Changing a nanobody against an EF hand protein from Pseudanabaena

The surface this nanobody covers is built from several helices and loops of its target, an EF hand repeat-containing protein from Pseudanabaena. It includes both ends of the target chain and mixes leucines, isoleucines and a tyrosine with acidic and other polar side chains.

Target sequence: MGLESADKGVLMAEFKELDKDGSGYLSRDELKYALTRLYENIDLKLTDADIQSLLNQADKNKDGKIQIEEFMTLI

Starting nanobody: QVQLVESGGGLVQAGDSLRLSCAASGRTSSIAKMGWFRQAPGKERERVASILWTLGTTDYADSVKGRFTISRDNAKRTLYLQMNTLKPEDTAVYYCAAALYSATLYWGQGTQVTVSS

This is the structural model for those sequences.
């Protein structure tokens, strides 16, 4: 499997599970939860500051809703 | 996959400076975070500094704050650690690490830093 596509596919699958209504959006709390959980078992964690920086960049309208596809483009 | 190669270690005197480099190659576009770890003989490996690759936020262990600076050159896909005011307690093998957004973690082979008093 292609390394890059498998890597982002893991993250996308997690996001789709959280997007239960299929809107294509996640709240800031849902995105923070997903990133925190994904990294829970490795030594090089995304810190709270890291996650906040990513969320701030992705929440363009400052409305607390983040489009999954736009977040995937950011990263 | 990602390969990491450290360089820049050596034997120096207390008070000296060194700069470590870590060249990343392979599928580096999915790197979320990189960092430096170190392990002294008989001790557990500890985080020294880390940087969120895309946005540049940094984090440091208390023992190195004000003395060490992590930075990156995205075009060269290279991570740096500037180590100033070195102490014998900084003696360790220093490892580069990279975490992808999948949380897959890669390690370099390490570079020895020895600080004599």
């Amino acid at each position: 499997m292609g390394l890059e596509s498998a890597d982002k596919g893991v993250l996308m699958a997690e996001f789709k599970e959280l997007d239960k209504d299929g809107s294509g959006y996640l709240s800031r709390d849902e995105l923070k939860y997903a990133l925190t959980r994904l990294y829970e078992n490795i030594d090089l964690k995304l810190t709270d500051a890291d996650i906040q920086s990513l969320l701030n960049q992705a929440d363009k309208n400052k409305d607390g809703k983040i489009q999954i596809e736009e977040f995937m483009t950011l990263i | 996959q990602v390969q990491l190669v450290e360089s820049g270690g050596g034997l120096v005197q207390a008070g000296d400076s060194l700069r470590l480099s870590c060249a990343a190659s392979g599928r580096t576009s999915s790197i979320a975070k990189m960092g430096w770890f170190r392990q002294a003989p008989g001790k557990e490996r500890e985080r020294v500094a880390s940087i969120l690759w895309t946005l540049g936020t940094t984090d440091y262990a208390d023992s190195v704050k004000g003395r060490f600076t992590i930075s990156r050159d995205n075009a060269k896909r290279t991570l740096y650690l500037q180590m100033n005011t070195l102490k014998p307690e900084d003696t360790a093998v220093y490892y580069c690490a990279a975490a992808l957004y999948s949380a897959t973690l890669y390690w370099g082979q390490g570079t020895q830093v020895t600080v004599s008093s």

All structures and outcomes here are computed predictions, and none has been tested by experiment. Residues are numbered sequentially along each chain, without an antibody numbering scheme. Each variant is built from and compared with the parent sequence, the best design up to that point. Changes are always in the binder, whose binding loops are CDR1, CDR2 and CDR3.

The first variant combines S30R and K33Y in CDR1 with S102Y in CDR3. In the parent sequence, Ser30 rests against target Asp7 and Ser102 against target Val10. Lys33 lies along target Leu44 and Leu46, hydrogen bonds to the Lys45 backbone and forms a salt bridge with Asp50. Predicted binding is greatly reduced, and the variant has no reliable placement on the target. Losing the salt bridge and crowding the serine sites are both plausible causes, but they cannot be separated.

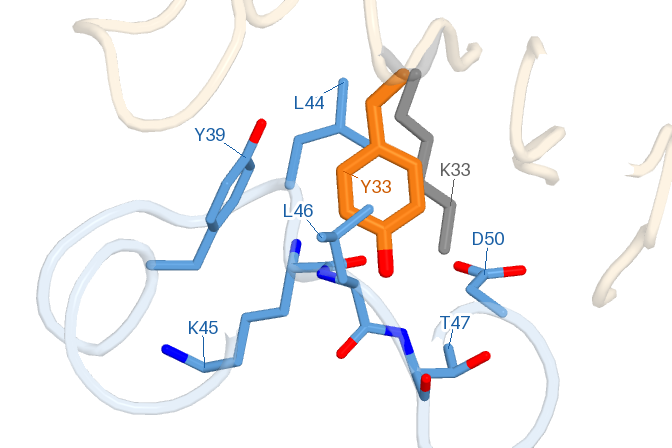
K33Y, with the variant overlaid on the parent's pose, shows the old side chain in gray, the new one in orange and target residues including Leu44, Lys45, Leu46 and Asp50 in blue. Dashes in these pictures mark polar contacts in a single prediction; the text counts only contacts that most of the models share.

T57E changes a CDR2 threonine that only grazes target Asp50 and Ser53. It is predicted to be tolerated, without benefit, so the parent sequence stays. Glu57 meets target Ala49 and hydrogen bonds to Ser53, while binder Asp59 reaches target Thr47. The cost of bringing an acid near target Asp50 may offset these contacts.

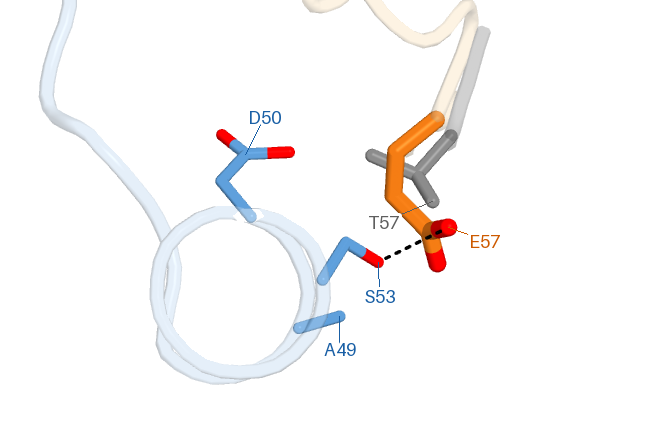
T57E beside target Ala49, Asp50 and Ser53.

L55G and T57I in CDR2 come together with Y101W in CDR3. Leu55 lies against target Ser53, Leu54 and Gln57, Thr57 makes its light contacts, and Tyr101 touches target Leu11 and Ile75. The combination is predicted to improve binding and becomes the parent sequence. Trp101 keeps the tyrosine's partners and adds target Leu54, Ile57 settles against target Ala49 and Ser53, and Gly55 gives up nearly all of the leucine's contacts. The larger indole ring may fill the hydrophobic surface better, although the gain belongs to the changes as a set.

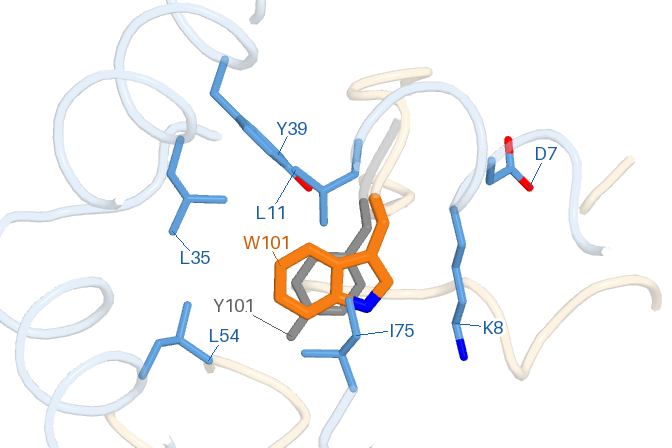
Y101W among target residues including Leu11, Tyr39, Leu54 and Ile75.

The next variant pairs T54K with A99L. Binder Thr54, in CDR2, hydrogen bonds to target Gln57, and Ala99, in CDR3, touches target Leu44. This pair is predicted to be advantageous, and both changes are carried forward. Leu99 spans target Tyr39, Ile42 and Leu44. Lys54 hydrogen bonds to the backbone of target Leu74 and, through its own backbone, to Gln57. Binder Trp101 also gains contact with target Tyr39 and Leu46. Fuller hydrophobic coverage is one likely reason, though either change could contribute.

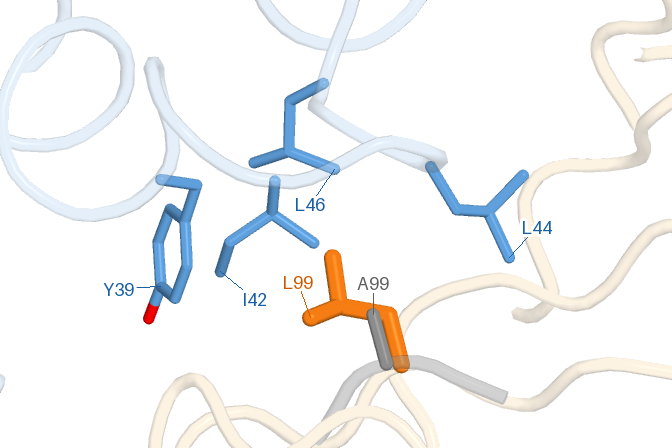
A99L with target Tyr39, Ile42, Leu44 and Leu46.

S30I and K33R both alter CDR1. Ser30 now hydrogen bonds to target Asp7, while Lys33 engages target Leu44, the Lys45 backbone and Asp50. Predicted binding falls sharply, and the parent sequence is kept. Ile30 still touches Asp7, but its side chain cannot hydrogen bond. Arg33 retains the salt bridge and loses the bond to the target backbone. Either lost bond could matter, so preserving a charge does not necessarily preserve the surrounding polar interactions.

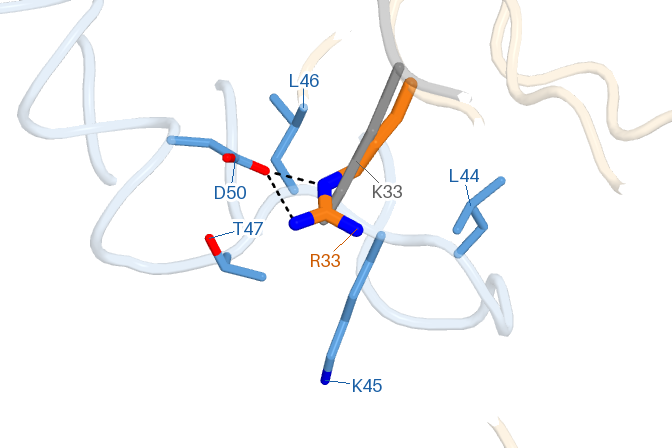
K33R near target Leu44, Lys45, Leu46 and Asp50.

G35H adds a side chain at the end of CDR1, where glycine only brushes target Leu44. The change is predicted to be very damaging and is dropped. His35 makes contact with Leu44, but binder Lys33 loses its own contact there, Phe37 leaves target Asp43, and Leu99 leaves target Tyr39. Glycine probably provides room that its neighbors need.

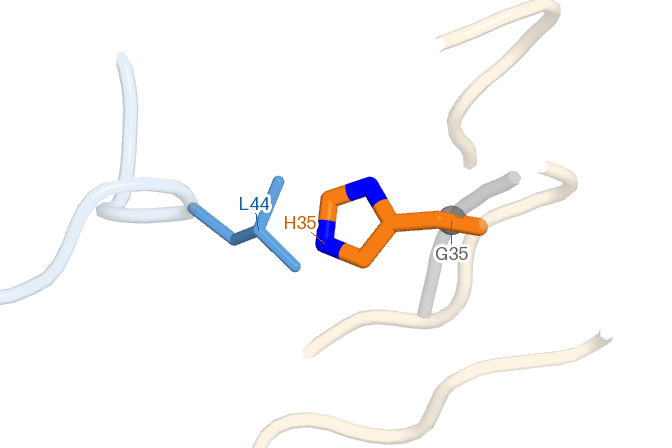
G35H next to target Leu44.

I57L exchanges the CDR2 isoleucine, which sits against target Ala49 and Ser53, for its isomer. Predicted binding is essentially unchanged, and Ile57 stays. Leu57 keeps the Ala49 contact but loses Ser53. Contacts added elsewhere, including binder Trp107 with target Asp43, bring no clear benefit.

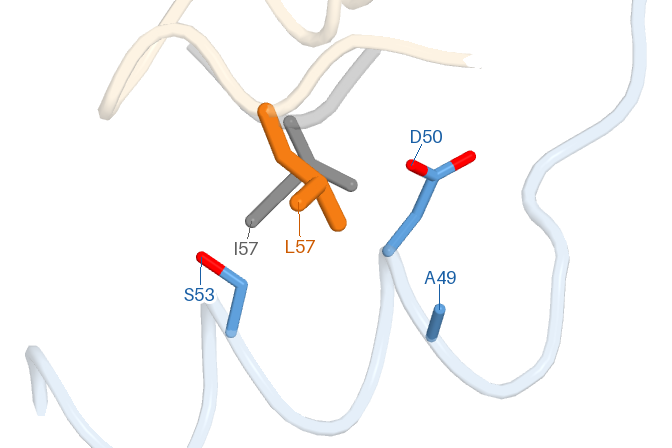
I57L alongside target Ala49, Asp50 and Ser53.

I57T restores the starting threonine in place of the same isoleucine, next to target Ala49 and Ser53. The reversal is predicted to be tolerated, leaving the parent sequence as it is. Thr57 touches Ala49 and hydrogen bonds to target Asp50. This position appears to accept varied chemistry, which suggests that the earlier gain owed more to L55G, Y101W or both than to T57I.

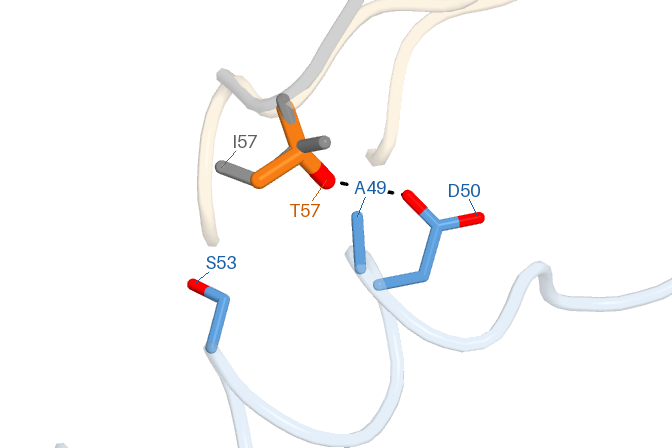
I57T with target Ala49, Asp50 and Ser53.

K54D reverses the charge of the CDR2 lysine that hydrogen bonds with target Gln57 and the Leu74 backbone. It is predicted to impair binding and is not kept. Asp54 makes only faint contact with either residue. Aspartate cannot donate a hydrogen bond to a backbone carbonyl, and it may be repelled by the nearby carboxyl end of the modelled target chain.

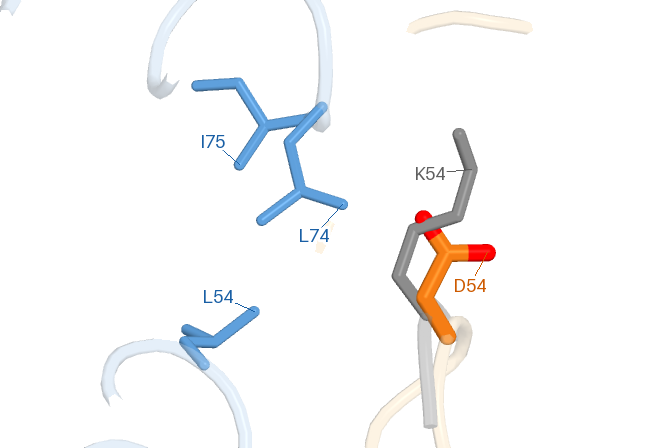
Binder K54D near target Leu54, Leu74 and Ile75.

K54R replaces that lysine, with its bonds to target Gln57 and Leu74, by arginine. Predicted binding stays about the same, and lysine is retained. Arg54 keeps the hydrogen bond to the Leu74 backbone but loses the one to Gln57. Taken with the aspartate result, this suggests that a positive hydrogen bond donor suits the site and that the Gln57 bond is dispensable.

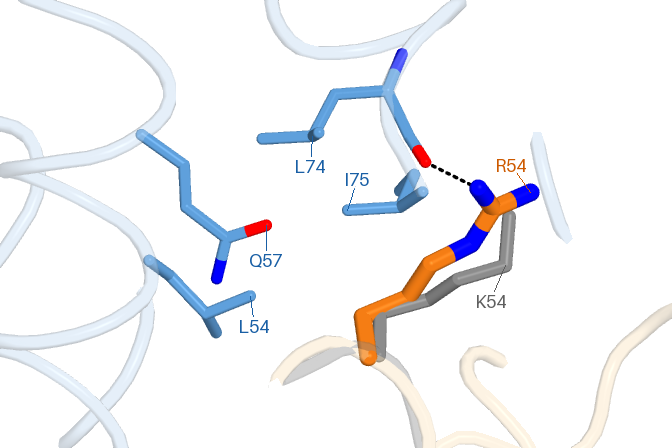
Binder K54R near target Leu54, Gln57, Leu74 and Ile75.

L100R changes a CDR3 leucine that has only a glancing contact with target Tyr39. Predicted binding is improved, and this variant becomes the parent sequence. Arg100 forms a salt bridge with target Asp7, which binder Arg27 gives up. Trp101 gains contact with target Leu3 and a backbone hydrogen bond to Asp7, and Ser30 bonds to the backbone of target Glu4. An underused position now seems to help secure the start of the target chain.

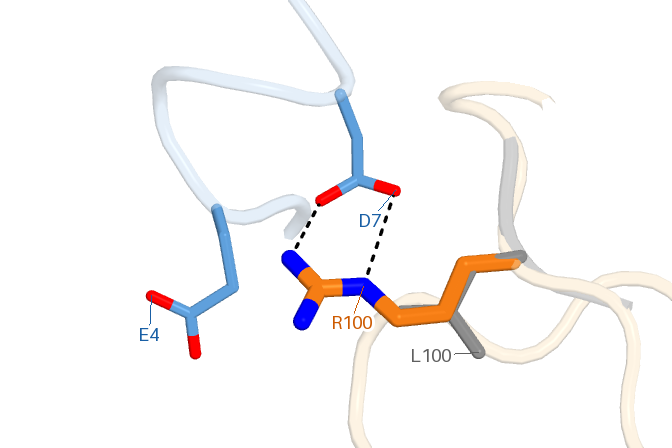
L100R with target Glu4 and Asp7.

K33E puts an acid in place of the CDR1 lysine that contacts target Leu44, Leu46, the Lys45 backbone and Asp50. It is predicted to impair binding severely and is discarded. No dependable bound structure emerges. Glutamate would face Asp50 with a like charge, probably turning attraction into repulsion. As a single change, it shows directly that the prediction is sensitive to position 33.

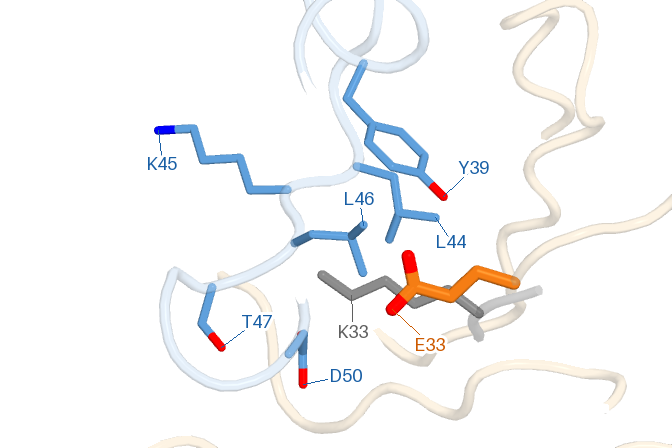
K33E among target residues including Leu44, Lys45, Leu46 and Asp50.

S29D in CDR1 is combined with R100E and W101Y in CDR3. Ser29 touches target Met1 and hydrogen bonds to Glu4 and the Gly2 backbone, while Arg100 pairs with target Asp7. Trp101 contacts target Leu3, Asp7, Leu11, Tyr39, Leu46 and Ile75. The set is predicted to be highly damaging, so the parent sequence stands. Asp29 has no lasting contact, Glu100 merely skims target Tyr39, and Tyr101 keeps only Ile75 and its backbone bond to Tyr39. Binder Ser30 also lets go of target Glu4 and Asp7. Repulsion from these acids and the smaller ring may both contribute.

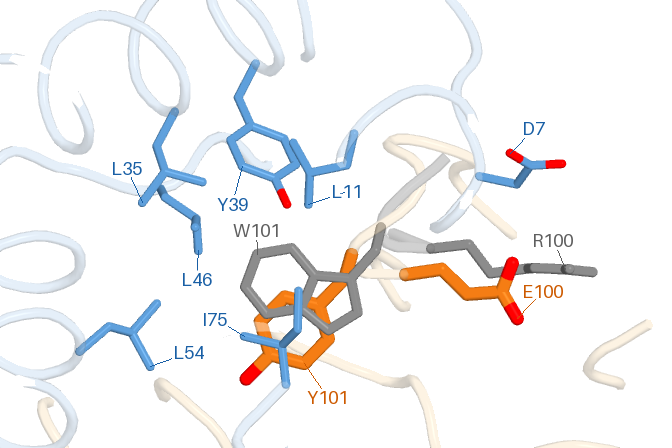
W101Y and R100E with target residues including Asp7, Leu11, Tyr39 and Ile75.

L99A returns alanine to the CDR3 position where leucine covers target Tyr39, Ile42 and Leu44. Predicted binding is reduced, and Leu99 stays. Alanine scarcely reaches those residues, and neighboring contacts rearrange. This reversal isolates position 99 and supports the inference that leucine's nonpolar bulk contributed when it arrived with T54K.

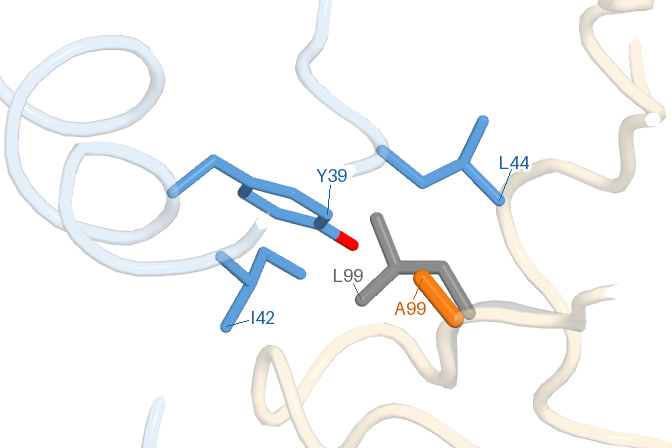
L99A facing target Tyr39, Ile42 and Leu44.

A32L, K54I and W101Y alter CDR1, CDR2 and CDR3 respectively. Ala32 has no persistent target contact, and Lys54 now only brushes target Leu54, Gln57 and Leu74. Trp101 holds its broad patch, including target Leu3, Leu11, Tyr39 and Leu46. Predicted binding is much reduced, and none of the changes is kept. Leu32 reaches target Tyr39 and Leu46, and Ile54 meets target Leu54, but Tyr101 again retains only Ile75 and the backbone bond to Tyr39. Binder Ser29 and Ser30 lose their bonds to target Glu4. The loss of tryptophan is a recurring suspect, though W101Y has not been tried alone.

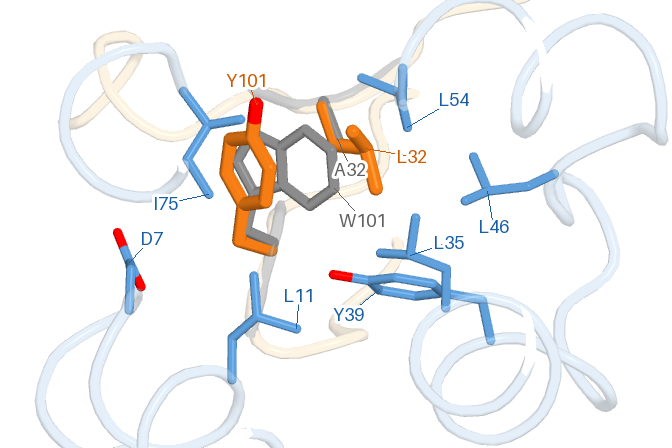
W101Y and A32L with target residues including Leu11, Tyr39, Leu46 and Ile75.

L52I in CDR2 accompanies L99D and L105F in CDR3. Leu52 rests on target Asp50 and Leu54. Leu99 and Leu105 share target Ile42 and Leu44, and Leu99 also touches Tyr39. Together the changes are predicted to be strongly damaging and are set aside. The variant cannot be placed with confidence, so its contacts are unknown. Burying aspartate against nonpolar residues is a likely cost, although the altered shapes at 52 and 105 may also matter.

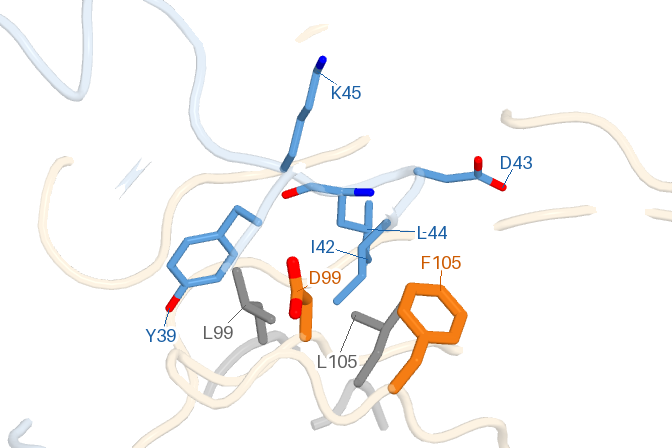
L99D and L105F near target residues including Tyr39, Ile42 and Leu44.

I57R and W101D introduce charges into CDR2 and CDR3. Ile57 lies against target Ala49 and Ser53, and Trp101 against the largely hydrophobic patch beside target Asp7. The pair is predicted to impair binding greatly, and the parent sequence remains. No convincing bound arrangement is found. Aspartate at 101 probably sacrifices the ring's packing while repelling Asp7, but an effect of Arg57 cannot be excluded.

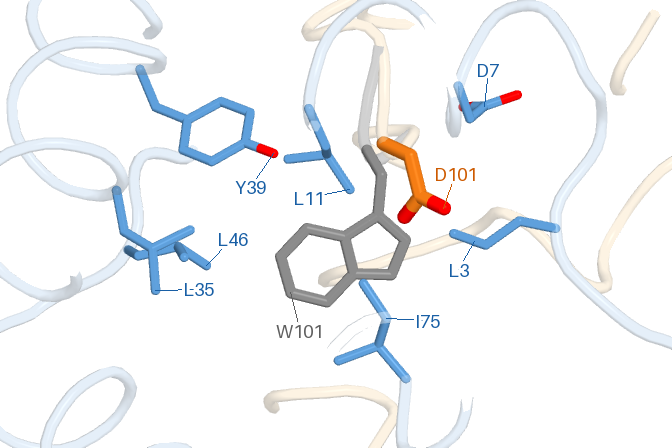
W101D, with the variant overlaid on the parent's pose, among target residues including Leu3, Asp7, Leu11, Tyr39 and Ile75.

The best design overall carries T54K, L55G, T57I, A99L, L100R and Y101W. Its predicted binding is greatly improved over the starting nanobody, and its interface is modelled with confidence.

Final nanobody: QVQLVESGGGLVQAGDSLRLSCAASGRTSSIAKMGWFRQAPGKERERVASILWKGGITDYADSVKGRFTISRDNAKRTLYLQMNTLKPEDTAVYYCAALRWSATLYWGQGTQVTVSS

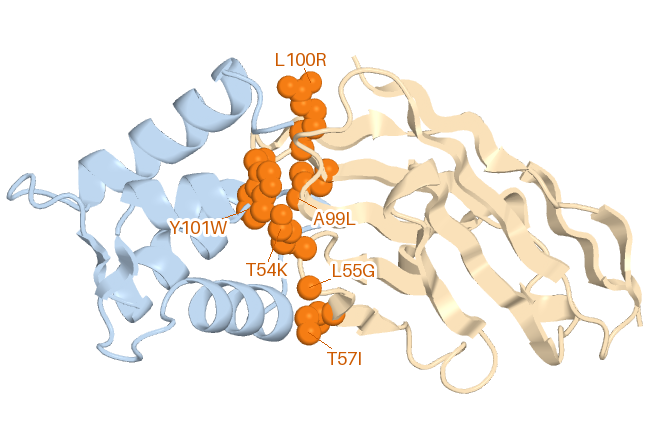
The whole final complex, with the target in pale blue, the binder in pale orange and the side chains that differ from the start as orange spheres.

The predictions favor a binder with a hydrophobic CDR3 center: tryptophan at 101 across target Leu3, Leu11, Tyr39, Leu46 and Ile75, and leucine at 99 against target Tyr39, Ile42 and Leu44. Binder Phe37, Leu52 and Leu105 extend this packing, though their individual importance is untested.

Around that center, they favor positive charges matched to the target's acids, with Lys33 at Asp50 and Arg100 at Asp7. Serines at binder positions 29, 30 and 102 supply hydrogen bonds near target Glu4 and Asp7, although they are changed only in combinations. Binder position 54 accepts lysine or arginine, and position 57 tolerates several kinds of side chain. The predictions argue against acids at 33 and 54, added bulk at 35 and a small side chain at 99. Less directly, they also discourage acids at 29 and 99 to 101, and a smaller ring at 101.